# A nanobody against a DUF465 protein

The target was a DUF465 domain-containing protein from Alphaproteobacteria.

Target sequence: MNARSDISMKTDEVLRVELEVFRREHADLDAAISALQERSAADQLTLQRLKKQKLLLKDKIAQIEDRLTPDIIA

Starting nanobody, numbered sequentially along the chain: QVQLQESGGGVVGPGGSLRLACAFSGRTSSIEYVAWFRQTPGEERDFVAAINWDDGSTSYGDFVEGRFTITRDNAKNTVNLQMNFLKPEDTADYYCAAIVKGSGRRYSVYWGQGTQVTVSS

Backbone model:
């Protein structure tokens, strides 16, 4: 029930909008991570959470990219 | 939910000083960090300075070399960046960002519109 992919329920036009949003959010998380990586170890829990959030977002981006640009081998 | 507005940018000669401000409005209670970044056209944003909202600790990018100071003004709900001994390579658009904790251990980053700093050589 919860395993149903959001991607399978959406049109390519909706997916392209989401891809732009997710790419922006991914870049935002990169910026936040860089700001905390130059700090002391006291911020490590937040850094860990940001890295996890970025990783999950990268997976969503990859899924959308695969749907929109299928790998076709002649 | 958090709105940011930078101010204080302008044109200054080498060795000069500028004081940037970032004003916050909206739901500011969930801010955990505030940071300044800078960007020149065609390049990625560079980290400049950050302040931890809870304990007030600060950090700086290596290129700062002690020339900039980030401070928080709770009375005005602002964060300031004092920039001294400015160099032509400090010329950039400067952005403030708020790192905000939401539900489920998820974070969002809110950006201001940017303020231009030009150091004419």
């Amino acid at each position: 029930m919860n395993a149903r992919s959001d991607i399978s329920m959406k049109t390519d036009e909706v997916l392209r909008v989401e891809l732009e949003v997710f790419r922006r959010e991914h870049a935002d998380l990169d910026a936040a991570i860089s700001a905390l990586q130059e700090r002391s170890a006291a911020d490590q829990l937040t850094l860990q959470r940001l890295k996890k959030q970025k990783l999950l977002l990268k997976d969503k981006i990859a899924q959308i990219e695969d749907r929109l640009t299928p790998d076709i081998i002649a | 939910q958090v709105q940011l507005q930078e101010s204080g940018g302008g044109v200054v000669g080498p060795g000069g000083s500028l004081r940037l401000a970032c004003a916050f409005s909206g739901r500011t209670s969930s801010i955990e960090y505030v940071a300044w970044f800078r960007q020149t056209p065609g390049e990625e944003r560079d980290f400049v300075a950050a302040i931890n909202w809870d304990d007030g600790s600060t950090s700086y990018g290596d290129f700062v070399e002690g020339r900039f100071t980030i401070t928080r003004d709770n009375a005005k709900n602002t964060v300031n960046l004092q920039m001294n001994f400015l160099k032509p390579e400090d010329t950039a658009d400067y952005y403030c960002a708020a790192i905000v904790k939401g539900s489920g251990r998820r974070y969002s980053v809110y950006w201001g519109q940017g303020t231009q700093v030009t150091v004419s050589s």

All structures and outcomes described here were computed from predictions of the binding interface, and none was measured.

## CDR1 and CDR2 at target Asp43 and Arg39

The first variant changed the nanobody's Tyr33 to Asp, Asn52 to Arg and Arg106 to Ser. Tyr33 had rested against target Leu36, Asp43 and Thr46, both it and Asn52 had hydrogen-bonded to Asp43, and Arg106 had grazed target Gln53. The variant ranked worse than the starting design, which remained the incumbent. It could not be placed reliably on the target, perhaps because Asp43 had lost both partners and now faced another carboxylate.

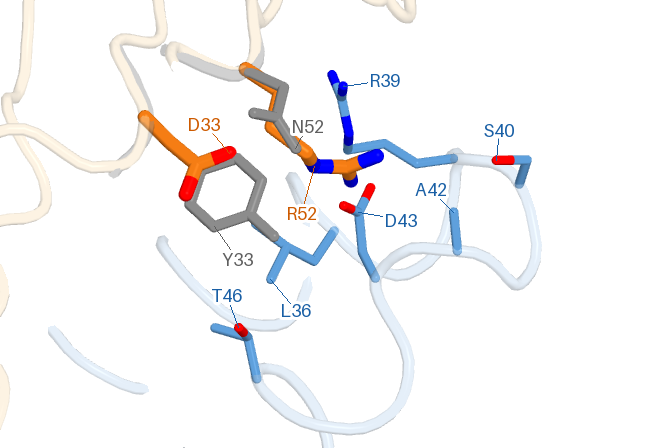
Tyr33 to Asp and Asn52 to Arg are overlaid on the earlier pose, with old side chains gray, new ones orange and target residues, including Leu36, Asp43 and Thr46, blue. Here and below, any dashes link polar atoms that lie close in one sampled model; the discussion ignores those that don't recur across predictions.

The second variant made only Asn52 to Arg and Arg106 to Ser, replacing one hydrogen-bond partner of target Asp43 and the light contact with target Gln53. It scored far below the incumbent, again without a dependable pose. Arginine complements aspartate in charge, but it may have been too long for a site that suited asparagine.

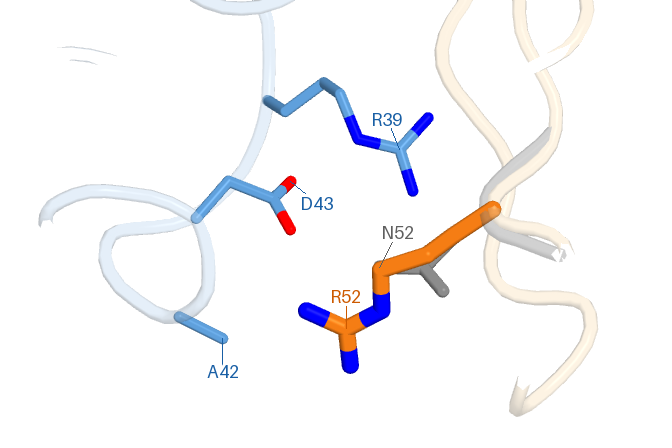
Asn52 to Arg is superimposed on the earlier pose beside target Arg39, Ala42 and Asp43.

Next came Ser57 to Asn in CDR2 and Ile99 to Val in CDR3. Ser57 had made backbone and side-chain hydrogen bonds to target Arg39, and Ile99 had sat against target Ala32. Predicted binding was far weaker, and the binding mode was uncertain. Both substitutions were conservative, but either a displaced polar group or the loss of one carbon could have spoiled a close fit.

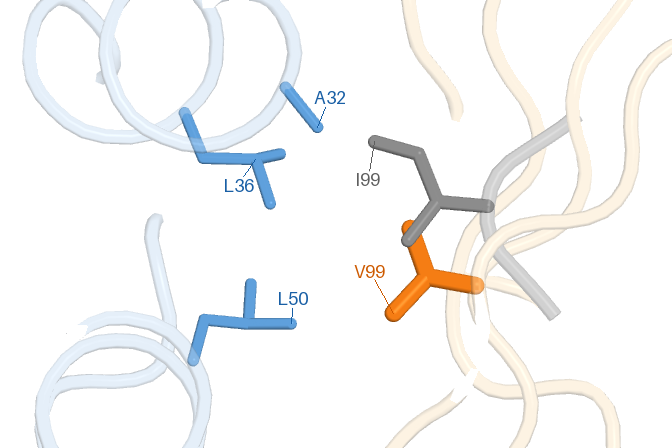
Ile99 to Val is shown with target Ala32, Leu36 and Leu50.

## CDR3 and its neighbours along the target helices

Glu32 to Leu was paired with Tyr107 to Phe. The binder's Glu32 had only brushed target Thr46, whereas Tyr107 had lain across target Thr46, Arg49 and Leu50, with a backbone hydrogen bond to Gln53. The pair ranked worse. Phe107 preserved those contacts, but Leu32 found no steady partner and the binder's Tyr33 lost its packing against Thr46. Removing the hydroxyl, the carboxylate or both may have loosened the arrangement around that threonine.

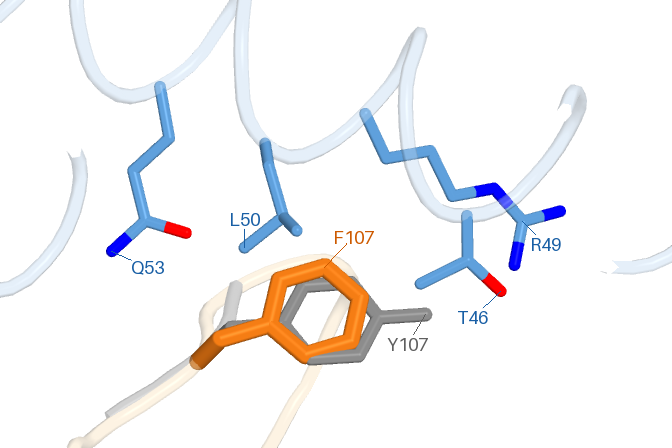
Tyr107 to Phe appears among target Thr46, Arg49, Leu50 and Gln53.

Another variant combined Glu32 to Leu with Ala50 to Glu and Tyr107 to Asn. Besides the same two residues near target Thr46, it replaced an alanine in marginal contact with target Ala35 and Arg39. It was predicted to bind far worse, and no trustworthy complex emerged. Loss of the aromatic ring and crowding by a charged side chain at position 50 were both plausible causes.

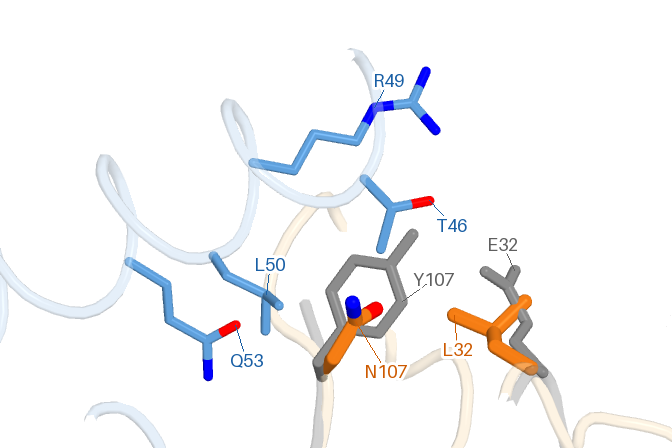
Tyr107 to Asn and Glu32 to Leu are mapped onto the earlier pose near target Thr46, Arg49, Leu50 and Gln53.

Within CDR3, Lys101 to Glu, Arg105 to Gly and Val109 to Phe were tried together. Both basic residues had been close to the like-charged target Arg49, with Arg105 also pressed against it, and Val109 had contacted target Asp28. The combination was predicted to be strongly deleterious and left the pose unresolved. Any relief of repulsion was apparently outweighed, perhaps by lost packing, a more flexible loop or the bulk of phenylalanine.

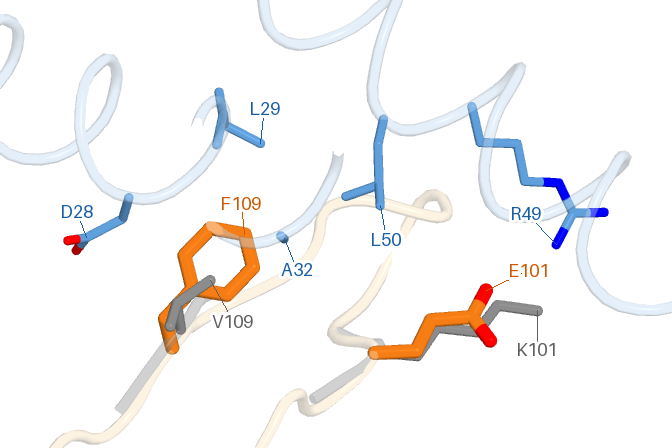
Val109 to Phe and Lys101 to Glu are drawn with target Asp28, Leu29, Ala32, Arg49 and Leu50.

Tyr33 to Pro, Ile51 to Ser and Ile99 to Phe followed. On the target, the tyrosine had engaged Leu36, Asp43 and Thr46, while the two isoleucines had respectively skimmed Arg39 and leaned on Ala32. This variant ranked far worse, with no reliable placement. Proline could have distorted CDR1, serine could have weakened the nanobody's core, and the ring at 99 may not have fitted.

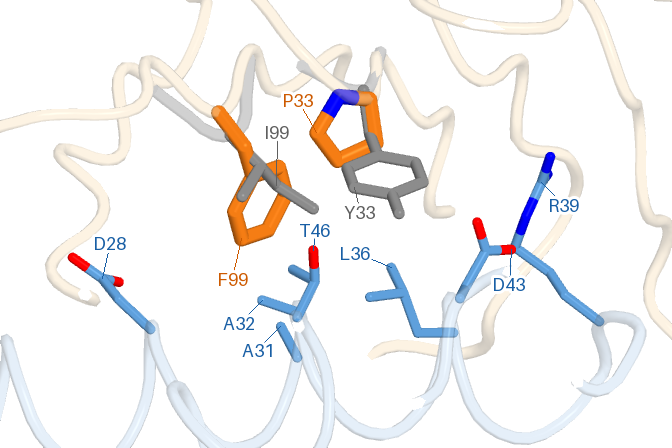
Tyr33 to Pro and Ile99 to Phe are overlaid on the earlier pose, facing target residues including Ala32, Leu36 and Asp43.

## Around target Ala35 and Arg39

Ser57 to Val and Ser59 to Thr replaced two CDR2 serines that had hydrogen-bonded to target Arg39, with Ser59 also lying against it. Together they were predicted to be neutral. Thr59 retained both interactions, presumably because it kept a hydroxyl, while Val57 hardly reached the arginine. The hydrogen bonds from position 57 therefore looked dispensable, at least alongside Thr59. Neither substitution was kept.

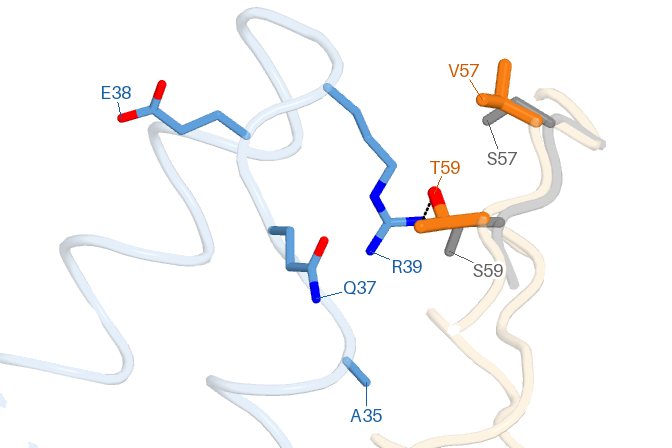
Ser59 to Thr and Ser57 to Val are shown beside target Ala35, Gln37, Glu38 and Arg39.

The next variant carried Ala50 to Val, Ile99 to Tyr and Lys101 to Tyr. Ala50 had lightly touched target Ala35 and Arg39, Ile99 had met target Ala32, and Lys101 had been near target Arg49. It scored far below the incumbent and gave no credible pose. All three side chains grew bulkier, which may have held the nanobody away from an alanine-rich helix face.

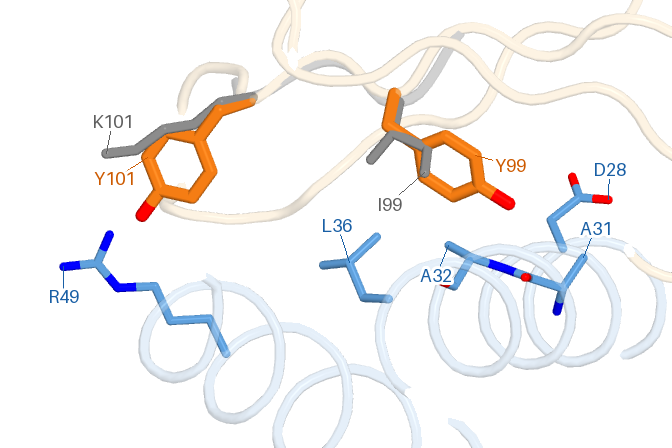
Ile99 to Tyr and Lys101 to Tyr are set on the earlier pose with target Asp28, Ala31, Ala32, Leu36 and Arg49.

Ser59 to Asn was then combined with Gly102 to Leu. Ser59 had bonded to and rested on target Arg39, while Gly102 had no consistent target contact. This variant ranked better and became the incumbent. Asn59 hydrogen-bonded to the backbone of target Ala35 and lay against Glu38, suggesting that the longer amide reached a main-chain partner that serine and threonine had not. Leu102 made no steady contact, but the binder's Arg106 settled against target Gln53, so an indirect contribution through CDR3 was also possible.

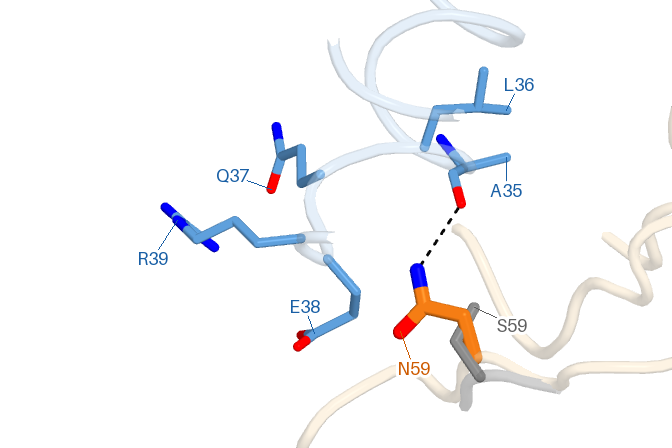
Ser59 to Asn is seen alongside the target stretch from Ala35 to Arg39.

On that background came Tyr33 to Asn and Trp53 to Met. Tyr33 had contacted target Leu36 and Thr46 and hydrogen-bonded to Asp43, while the binder's Trp53 had no regular partner. The variant was predicted to bind more tightly, and both substitutions were carried forward. Asn33 stayed against Leu36 and hydrogen-bonded to target Arg39, Met53 remained unengaged, and the binder's Glu32 gained a hydrogen bond to Thr46. A compact, neutral amide may have let CDR1 seat more favorably, although its effect could not be separated from that of Met53.

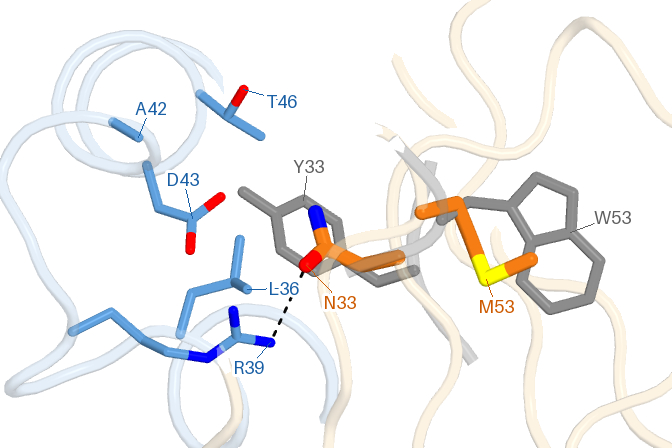
Tyr33 to Asn and Trp53 to Met appear with target Leu36, Arg39, Ala42, Asp43 and Thr46.

## The target helix from Thr46 to Gln53

Glu32 to Arg, Asp54 to Gly and Val100 to Ala were made together. Of these binder residues, only Glu32 had a steady contact, its new hydrogen bond to target Thr46. The variant scored about level with the incumbent and was not adopted. None of the replacements engaged the target consistently, so that bond either contributed little or was compensated by the other changes.

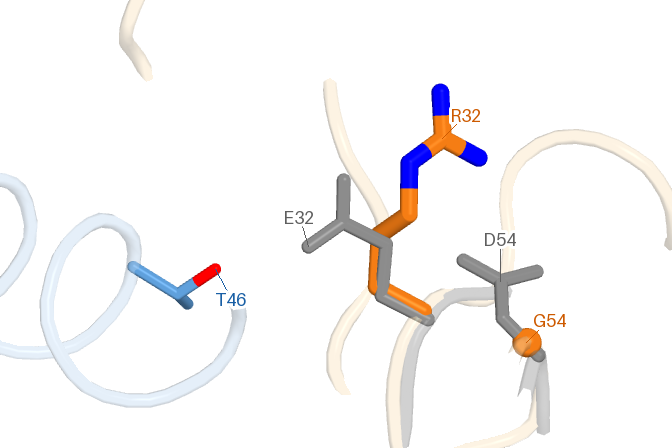
Glu32 to Arg and Asp54 to Gly are drawn with target Thr46.

Ile51 to Gln accompanied Tyr107 to Ser. Ile51 had just reached target Arg39, while the tyrosine had covered target Thr46, Arg49 and Leu50. The pair ranked far worse. Gln51 had no steady contact, and Ser107 kept only the backbone hydrogen bond to target Gln53. The binder's Arg105 also drew away from Arg49, and Arg106 lost its packing against Gln53. The ring probably anchored this stretch of CDR3, though a polar residue at 51 may have added to the cost.

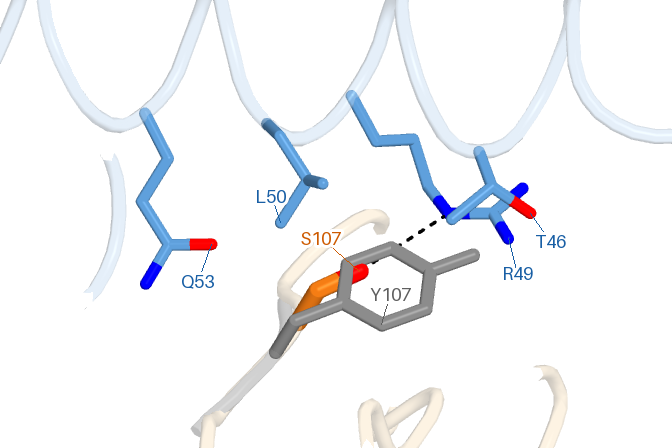
Tyr107 to Ser is shown against target Thr46, Arg49, Leu50 and Gln53.

## The surface around target Ala32 and Leu36

Ile51 to Val and Ile99 to Trp altered, respectively, the glancing contact with target Arg39 and the packing against target Ala32. Binding was predicted to be much weaker, with no well-defined pose. As with phenylalanine and tyrosine at 99, excess bulk was the likeliest explanation.

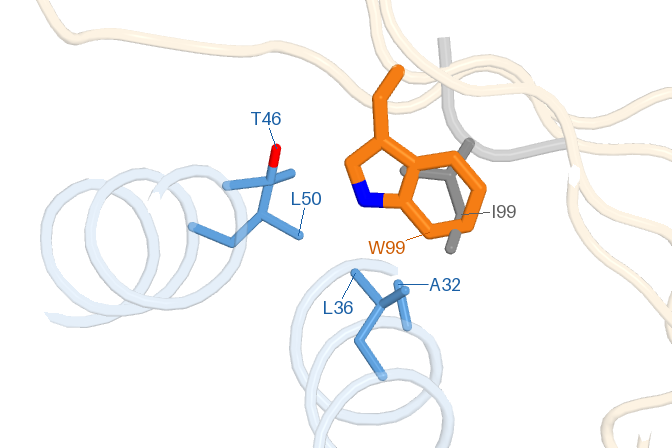
Ile99 to Trp appears among target Ala32, Leu36, Thr46 and Leu50.

Asn52 to Leu was tested with Ile99 to Val, changing the residues that had hydrogen-bonded to target Asp43 and rested on target Ala32. The variant scored far below the incumbent and could not be positioned with confidence. A leucine side chain offers a carboxylate no hydrogen bond, and valine may have underfilled the space at 99, so either could have been responsible.

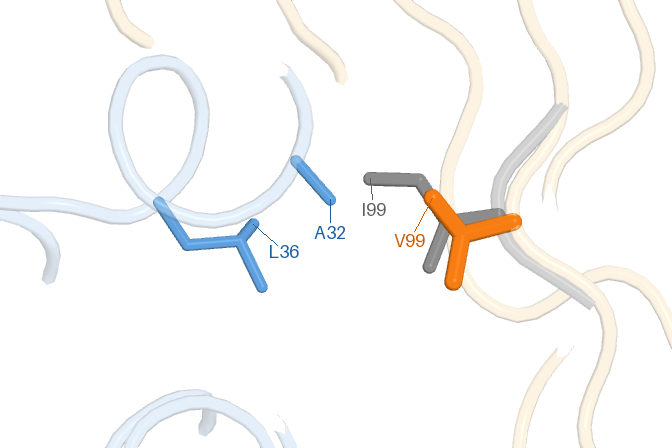
Ile99 to Val is superimposed on the earlier pose next to target Ala32 and Leu36.

Asn33 to Glu came with Gly104 to Ser. Asn33 had touched target Leu36 and bonded to Arg39, whereas Gly104 had no persistent contact. The substitutions were predicted to be highly deleterious, and the pose was again uncertain. Like aspartate earlier, glutamate at 33 may have been repelled by target Asp43 despite the nearby arginine. Losing the glycine could also have strained CDR3.

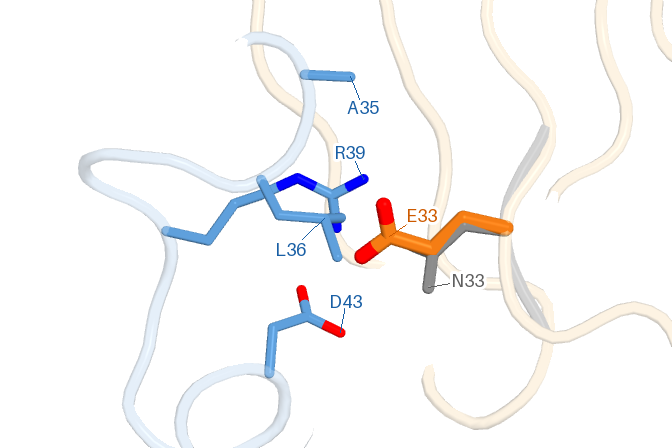
Asn33 to Glu is overlaid on the earlier pose with target Ala35, Leu36, Arg39 and Asp43.

## The rim near target Gln53

Val34 to Ile, Asp54 to Gly and Arg106 to Leu were introduced together. Arg106 had lain against target Gln53, and the other two had made no steady target contact. This variant ranked better and replaced the incumbent. Leu106 maintained the packing against Gln53, Ile34 and Gly54 remained without regular partners, and the binder's Asn59 gained contact with target Gln37. Removing a positive charge from a loop facing target Arg49 may have helped, but the contacts did not clearly explain the gain.

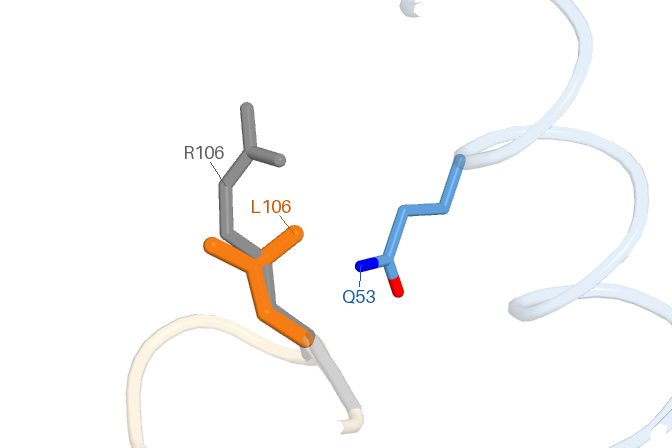
Arg106 to Leu is shown beside target Gln53.

## The assembled interface

That variant was the best of the run, ranking far better than the start, with a confidently predicted interface. It carried Tyr33 to Asn, Val34 to Ile, Trp53 to Met, Asp54 to Gly, Ser59 to Asn, Gly102 to Leu and Arg106 to Leu.

Final sequence: QVQLQESGGGVVGPGGSLRLACAFSGRTSSIENIAWFRQTPGEERDFVAAINMGDGSTNYGDFVEGRFTITRDNAKNTVNLQMNFLKPEDTADYYCAAIVKLSGRLYSVYWGQGTQVTVSS

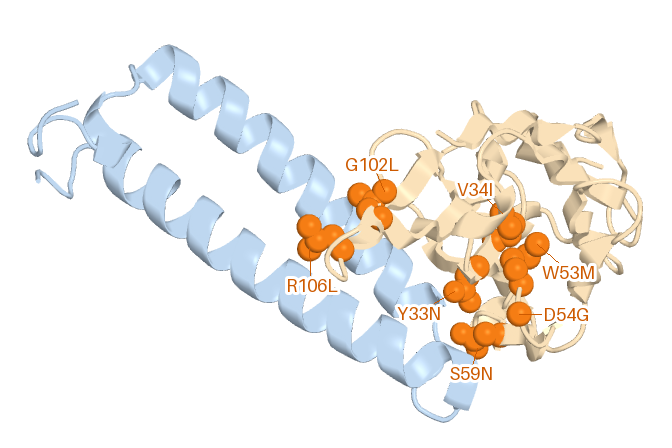
The whole final complex is shown with the target pale blue, the binder pale orange and the side chains that differ from the start as orange spheres.

The predictions favored close, largely hydrophobic packing along the target helices. The nanobody's Phe37 and Trp111 met target Ala31, Phe47 and Ala50 met target Ala35, and Val109 and a hydrogen bond from Trp111 engaged target Asp28. Ile99 fitted against target Ala32 and Leu36. Position 107 appeared to need an aromatic ring across target Thr46, Arg49 and Leu50, preferably tyrosine, which in the final model also hydrogen-bonded to Thr46.

At the polar sites, the predictions favored short, neutral amides. The binder's Asn33 and Asn52 both hydrogen-bonded to target Asp43 in the final model, Asn33 having switched from Arg39, and Asn59 reached the backbone of target Ala35. Binder positions 53, 54, 102 and 106 looked more accommodating.

Because substitutions always came in groups, the cautions for single positions remained inferences. The predictions favored avoiding acids at binder position 33, larger residues at 50, loss of the amide at 52, anything smaller or bulkier than isoleucine at 99, and small polar residues in place of the ring at 107.